Mutating a nanobody against a SUMO-like protein

The target is a Rad60/SUMO-like domain-containing protein from Malvaceae.

Target sequence: MTKIKGLSRVKEEDPIVVKVQGQTQANTLNYWMGRNTPLRFLMLDYCERTGAVFEYTRFHVDGLRISSTKTPHDLEMEDGDIIDANSNQSGG

Starting nanobody, numbered sequentially along the chain: QVQLQESGGGLVQAGGSLRLSCAASGNTSSIARTGWYRQAPGKERELVASITSGGSTSYADSVKGRFTISRDNAKNTVYLQMNSLKPEDTAVYYCAAGEPPPGLTPSYGLYQIYYWGQGTQVTVSS

Structure prediction before any mutation:
Amino acid sequence: MTKIKGLSRVKEEDPIVVKVQGQTQANTLNYWMGRNTPLRFLMLDYCERTGAVFEYTRFHVDGLRISSTKTPHDLEMEDGDIIDANSNQSGG
Amino acid sequence: QVQLQESGGGLVQAGGSLRLSCAASGNTSSIARTGWYRQAPGKERELVASITSGGSTSYADSVKGRFTISRDNAKNTVYLQMNSLKPEDTAVYYCAAGEPPPGLTPSYGLYQIYYWGQGTQVTVSS
């Protein structure tokens, strides 16, 4: 029996590129991400790198707020899809 | 810091072949995935192929069976062998490299794309 795609639980999936877009180009980051990887990991890393506070940051795809427990597979995302990140800071 | 330098682009007739190279220099130990993007005039960049430090590969459907990505760890170089080239493959090809977020293992399948090359032109004439 030869190697068969989809038989293994090893993450040999076709990753997609996801762009996370903030208010400025400096706050726009690109990720390679597996289709079954929870978006929480991307959201946390984005906030850490941009200085945003995770609890005050909302993420949207096509205007719909997304939950951090969802995966690209759950949202039917494709390569090149954009997540919009909006951070609410009072007084700012 | 890491610098990526692409080479191997050029003009080739349809049906021909080219091999692109992406040489990484600097502090390359953190790189866990390297890949190739292309951008045709008036289009967004699209992922073509990528390879992890562990050898796992991925390809866009449009190039599957025609392109092969490989790596030479001793030279810190990733190659894209492009066979059966078509005019639609005409684009600037960019090398990109990513690393997992701090505290995550590569098994999570998340890499922040942190480094980009300057690009190399591939032109496929009919």

All structures and binding effects described here are computed rather than measured.

1. Q: What does P101->A do in the nanobody's CDR3 loop? A: The mutant is predicted to bind far more weakly than the start. P101 rests against D45 on a target helix, and with alanine no reliable binding pose emerges. Proline's rigidity may help shape the loop.

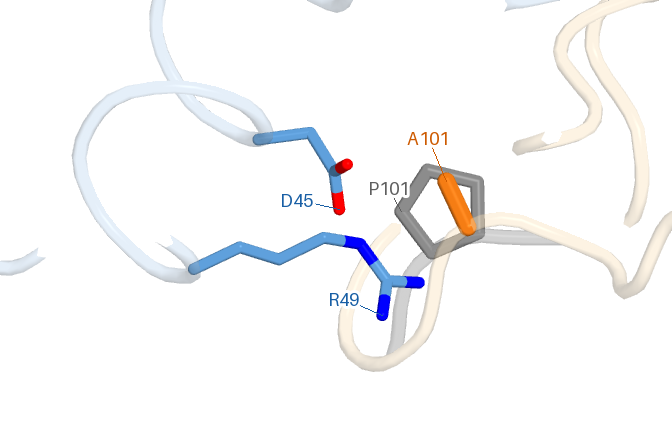
P101->A beside target D45 and R49, with the old side chain gray, the new one orange and target residues blue. The close-ups each come from a single predicted structure, whose polar contacts are dashed; the text follows the consensus of the predictions, so the two can differ.

2. Q: How does Y111->D, further along CDR3, fare? A: It is expected to reduce affinity sharply. Y111 lies against target W32, and their backbones share a hydrogen bond. The mutant cannot be placed with confidence, which suggests that a small, charged side chain is a poor substitute for a ring beside tryptophan.

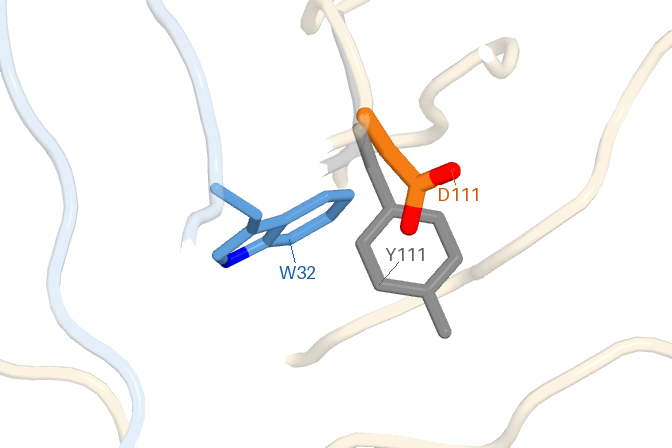
Y111->D next to target W32.

3. Q: What happens with L110->Y in CDR3? A: This mutation is predicted to impair binding severely. L110 nestles among target Y31, M33, F41 and L42, a hydrophobic pocket between strand and helix. Tyrosine yields no dependable pose, perhaps because its ring and hydroxyl do not fit.

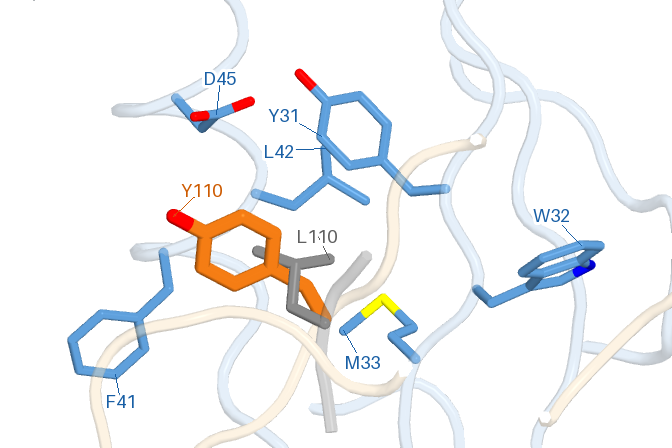
L110->Y among target Y31, M33, F41 and L42.

4. Q: What about S50->W/I113->Y/Y114->E, spanning CDR2 and CDR3? A: Much weaker binding is predicted, so the start remains the working design. S50 touches target W32, and Y114 grazes target R49. I113 contacts target V17, N30, Y31 and W32 and pairs its backbone with N30. The mutant's pose is uncertain. Crowding by the new rings is plausible, but no single mutation can be blamed.

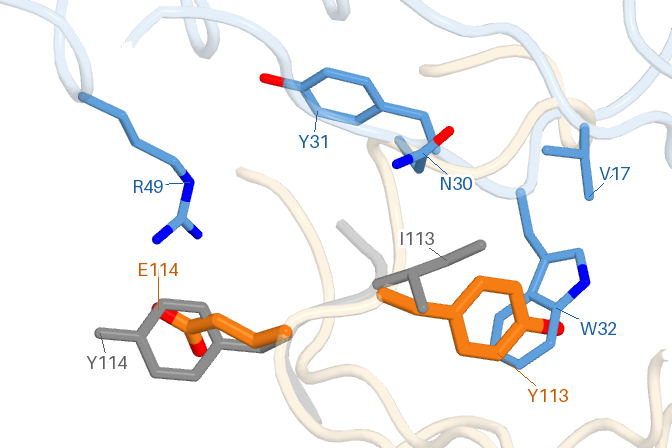
I113->Y/Y114->E laid onto the earlier pose, with target V17, N30, Y31, W32 and R49.

5. Q: What comes of P102->R/G109->E in CDR3? A: The pair is predicted to improve binding and enters the working design. P102 only brushes target D45 and R49, whereas R102 makes a backbone hydrogen bond to D45 and leans on E48 and R49, despite sharing R49's charge. E109 keeps glycine's backbone bond with target G34 and adds one to target T37.

Nanobody E99 also gains a salt bridge to target R49, and P100 a backbone bond to it. Nanobody L47 loses contact with target V17, and Y108 its bond to T37. Fuller engagement of the helix may explain the gain, though neither mutation is tested alone.

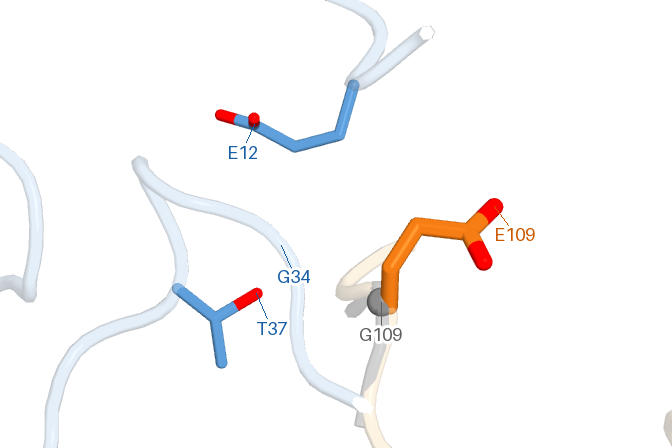
G109->E with target E12, G34 and T37.

6. Q: What does L110->I do in the pocket? A: Predicted affinity is essentially unchanged, and leucine stays. Isoleucine keeps the contacts with target Y31, M33, F41 and L42 and also reaches T37. The pocket seems to accept either shape of this medium-sized aliphatic side chain.

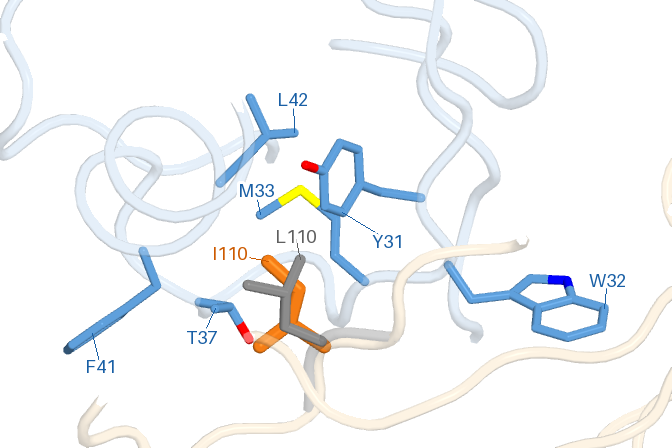
L110->I among target Y31, M33, T37, F41 and L42.

7. Q: How does Q112->D in CDR3 turn out? A: It is expected to reduce affinity greatly. Q112 sits against target Y31 and R49 and hydrogen-bonds to the arginine, while the mutant has no trustworthy pose. Aspartate might seem a natural partner for R49, but it may be too short, or too costly to strip of water here.

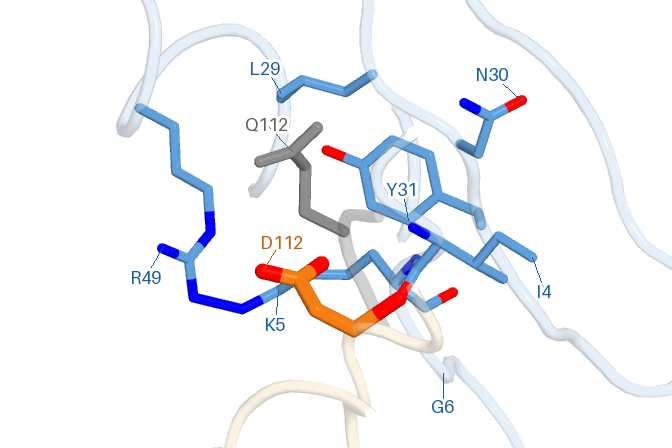
Q112->D near target L29, N30, Y31 and R49.

8. Q: And L104->Y, also in CDR3? A: The mutant is predicted to bind about as tightly as the working design, which keeps leucine. Both residues only skim target F41, so this position probably lies at a tolerant edge of the interface.

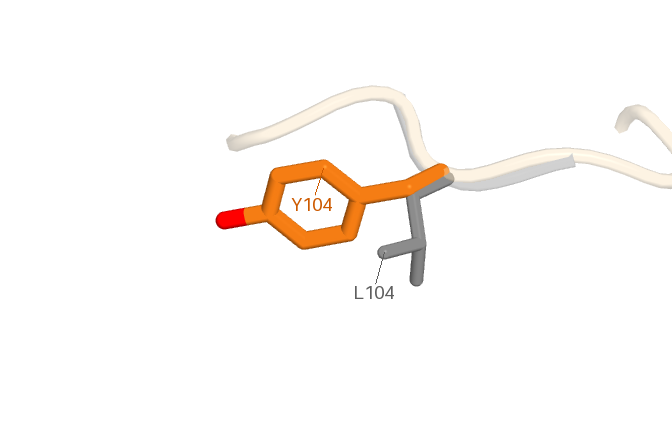
L104->Y, with no target residue close enough to be drawn.

9. Q: What follows from Y111->G/I113->T? A: Together they are predicted to impair binding heavily. The original residues pair their backbones with target W32 and N30, and between them cover V17, Y31 and W32. No convincing pose remains, probably because so much nonpolar surface is removed, though the two effects cannot be separated.

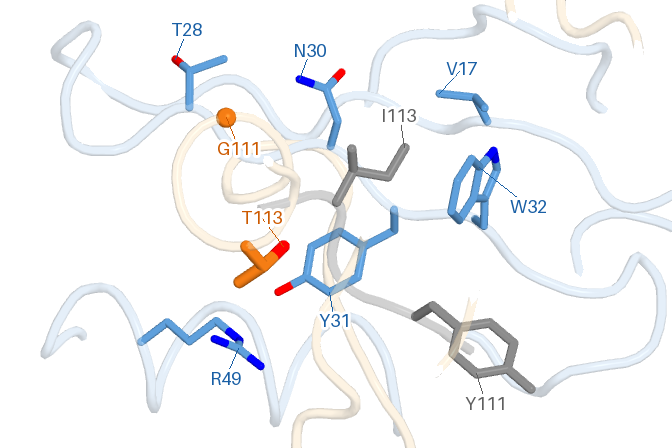
Y111->G/I113->T laid onto the earlier pose, with target V17, N30, Y31 and W32.

10. Q: What is the effect of R33->L in CDR1? A: It is expected to enhance affinity and is carried forward. Both side chains touch target W32, but leucine may suit that ring better by bringing no charge to bury. Nanobody E109 now also touches W32, L47 meets target P15, and D61 comes near the similarly charged target D14.

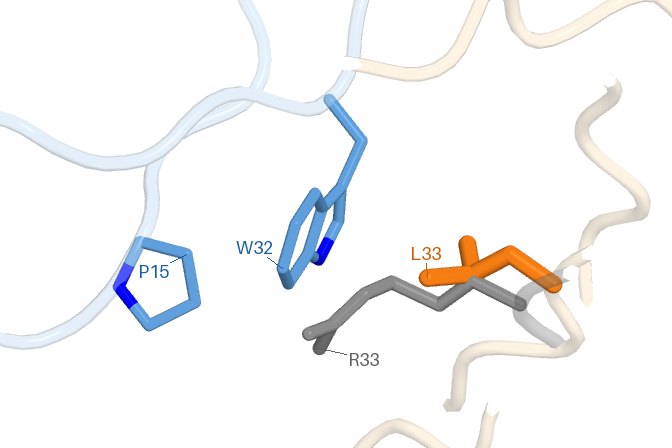
R33->L beside target P15 and W32.

11. Q: How does Y114->K in CDR3 fare? A: This mutant is predicted to bind more tightly and becomes the working design. Y114 has no consistent target contact. K114 puts a positive charge near target R49, and nanobody E99 loses its packing against that arginine while keeping the salt bridge. These contacts do not explain the gain.

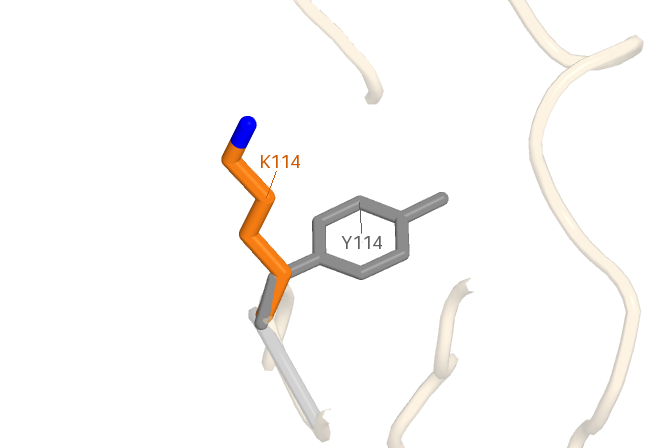
Y114->K, with no target residue near enough to show.

12. Q: What does the charge reversal R102->D do? A: It is predicted to impair binding, so arginine stays. Aspartate retains the backbone bond to target D45 and forms a salt bridge with R49, but sits near the negative E48. Nanobody Q112 also loses a hydrogen bond to the backbone of target N30. Those costs may outweigh the new bridge.

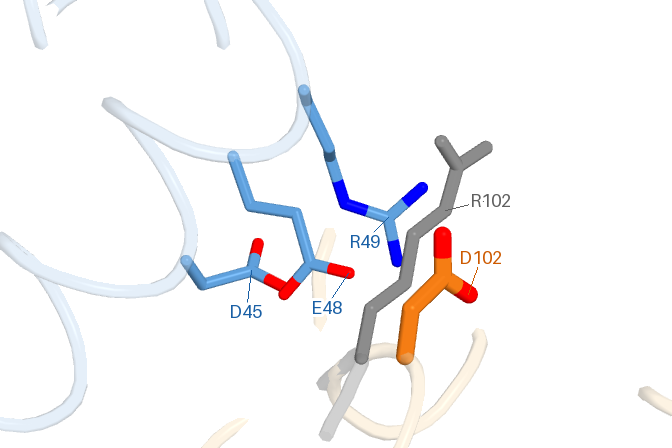
R102->D with target D45, E48 and R49.

13. Q: What about E99->D/Q112->D in CDR3? A: A large drop in affinity is expected. E99 forms a salt bridge with target R49, and Q112 engages target N30, Y31 and R49. The mutant cannot be positioned reliably. Q112->D had a similar effect alone and could account for this, leaving the role of E99->D unknown.

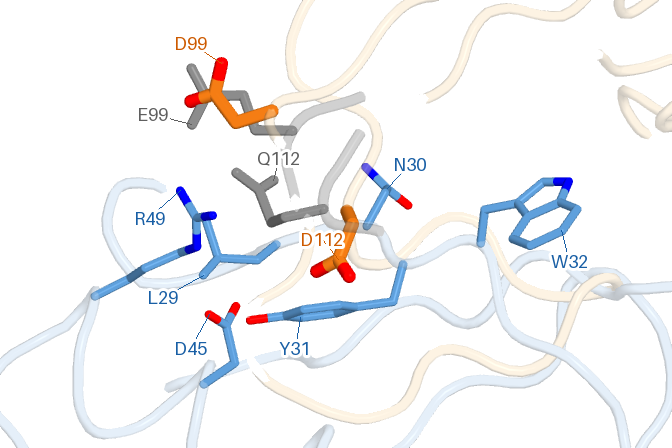
E99->D/Q112->D laid onto the earlier pose, with target N30, Y31, D45 and R49.

14. Q: What happens with P100->D/L110->V in CDR3? A: The mutant is predicted to bind more weakly and is set aside. D100 preserves proline's backbone bond to target R49. V110 still touches target M33 and L42 but no longer reaches Y31 or F41. An underfilled pocket is a likely cause, although the aspartate may contribute.

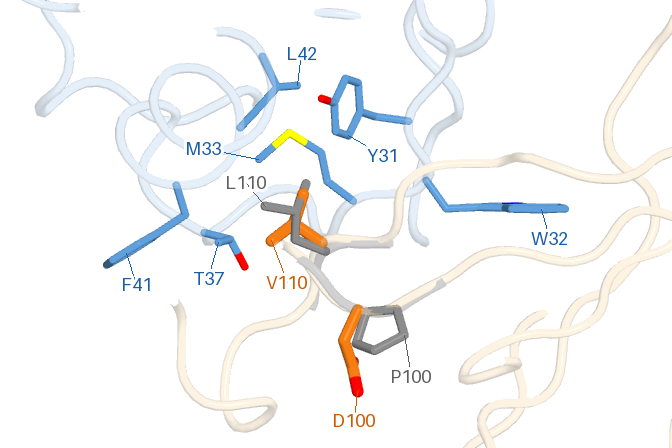
P100->D/L110->V with target Y31, M33, F41 and L42.

15. Q: What comes of S58->N/P100->L/S107->R, across CDR2 and CDR3? A: The trio is expected to enhance affinity, and all three join the working design. N58 touches target P15 as serine did, and position 107 still has no lasting target contact. L100 gives up the backbone bond to target R49 and merely grazes it.

Nearby, nanobody R102 trades its contacts with target D45 and R49 for a salt bridge with E48, and Y108 regains its backbone bond to target T37. This better charge pairing may underlie the gain, but no one mutation can take the credit.

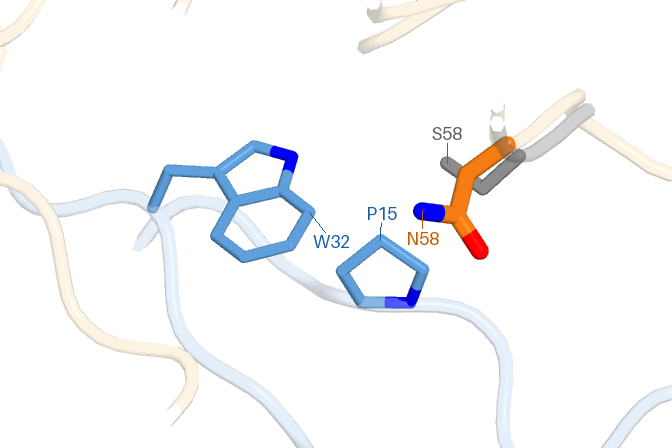
S58->N near target P15 and W32.

16. Q: What does L100->A do? A: It is predicted to impair binding, so leucine is kept. Alanine restores the backbone bond to target R49, but nanobody R102 loses its bridge to target E48 and returns to D45 and the positive R49. Hydrogen bonds from nanobody S50 to target W32 and from Y108 to target T37 also disappear. Leucine may therefore act indirectly, through the shape of the loop.

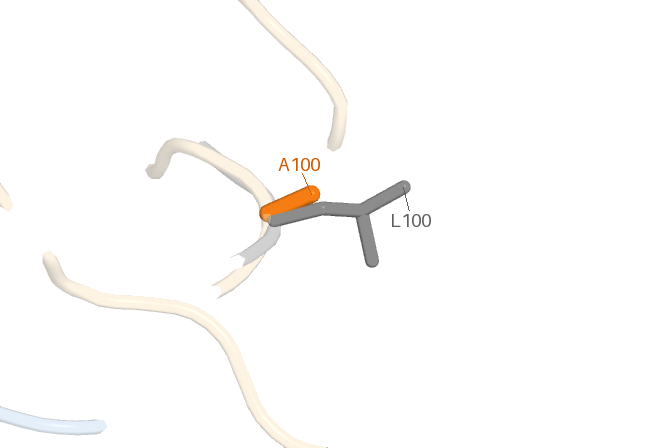
L100->A, with no target residue within drawing range.

17. Q: How does E99->Q/Y111->H turn out? A: This mutant is predicted to bind far more weakly. Q99 replaces the salt bridge to target R49 with a hydrogen bond. H111 keeps both the backbone bond and the packing with target W32, while nanobody Q112 loses its bond to target N30. The missing charge, the smaller and more polar ring, or both could be responsible.

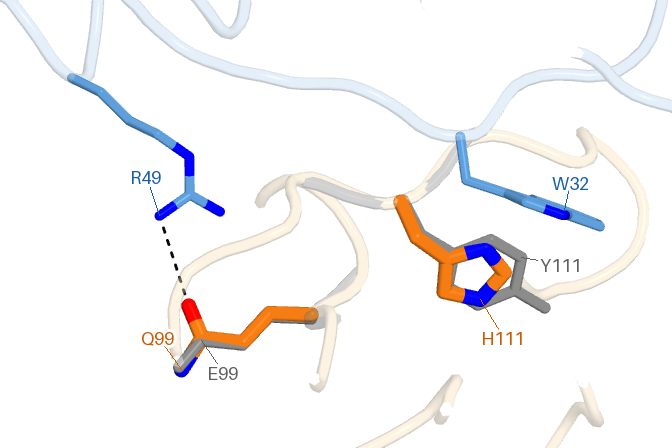
E99->Q/Y111->H with target W32 and R49.

18. Q: What is the effect of N58->M/I113->H/K114->W? A: It is expected to reduce affinity steeply, and the working design stands. Beforehand, N58 touches target P15, I113 covers target V17 and N30 through W32, and K114 lies near target R49. Afterward there is no credible pose. Losing I113 is a reasonable suspect, but it never changes alone.

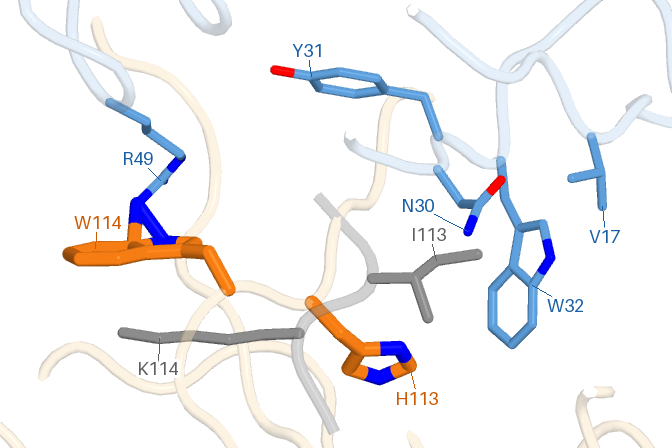
I113->H/K114->W with target V17, N30, Y31, W32 and R49.

The best design overall is mutant 15, carrying R33->L/S58->N/P100->L/P102->R/S107->R/G109->E/Y114->K. It is predicted to bind far more tightly than the start, and its interface is modelled with confidence.

Final sequence: QVQLQESGGGLVQAGGSLRLSCAASGNTSSIALTGWYRQAPGKERELVASITSGGSTNYADSVKGRFTISRDNAKNTVYLQMNSLKPEDTAVYYCAAGELPRGLTPRYELYQIKYWGQGTQVTVSS

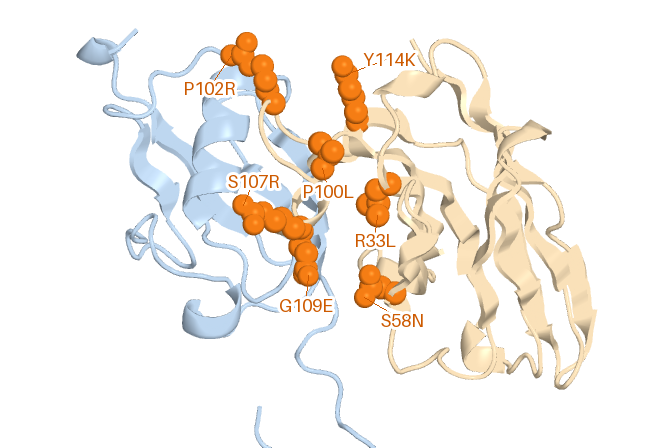
The final complex, with the target pale blue, the nanobody pale orange and side chains that differ from the start as orange spheres.

For this target, the predictions favor a CDR3 whose positions 109, 111 and 113 pair backbone to backbone with target G34, W32 and N30. Along that stretch, they favor leucine or isoleucine at 110 for the hydrophobic pocket, tyrosine at 111 against target W32, and glutamine at 112 beside target Y31 and R49. Isoleucine at 113 also looks worth keeping, though that evidence comes only from combined mutations.

At the target helix, the preferred binder has proline at 101, leucine over alanine at 100, and complementary charges: R102 for target E48 and probably E99 for target R49. Leucine is favored over arginine at 33, next to target W32, and lysine over tyrosine at 114, for unclear reasons. Position 104 accepts leucine or tyrosine.

The predictions argue against aspartate at binder positions 102, 111 or 112, alanine at 101, and tyrosine or possibly valine at 110. They also favor judging the loop as a whole, since a new salt bridge or hydrogen bond can come with greater losses nearby.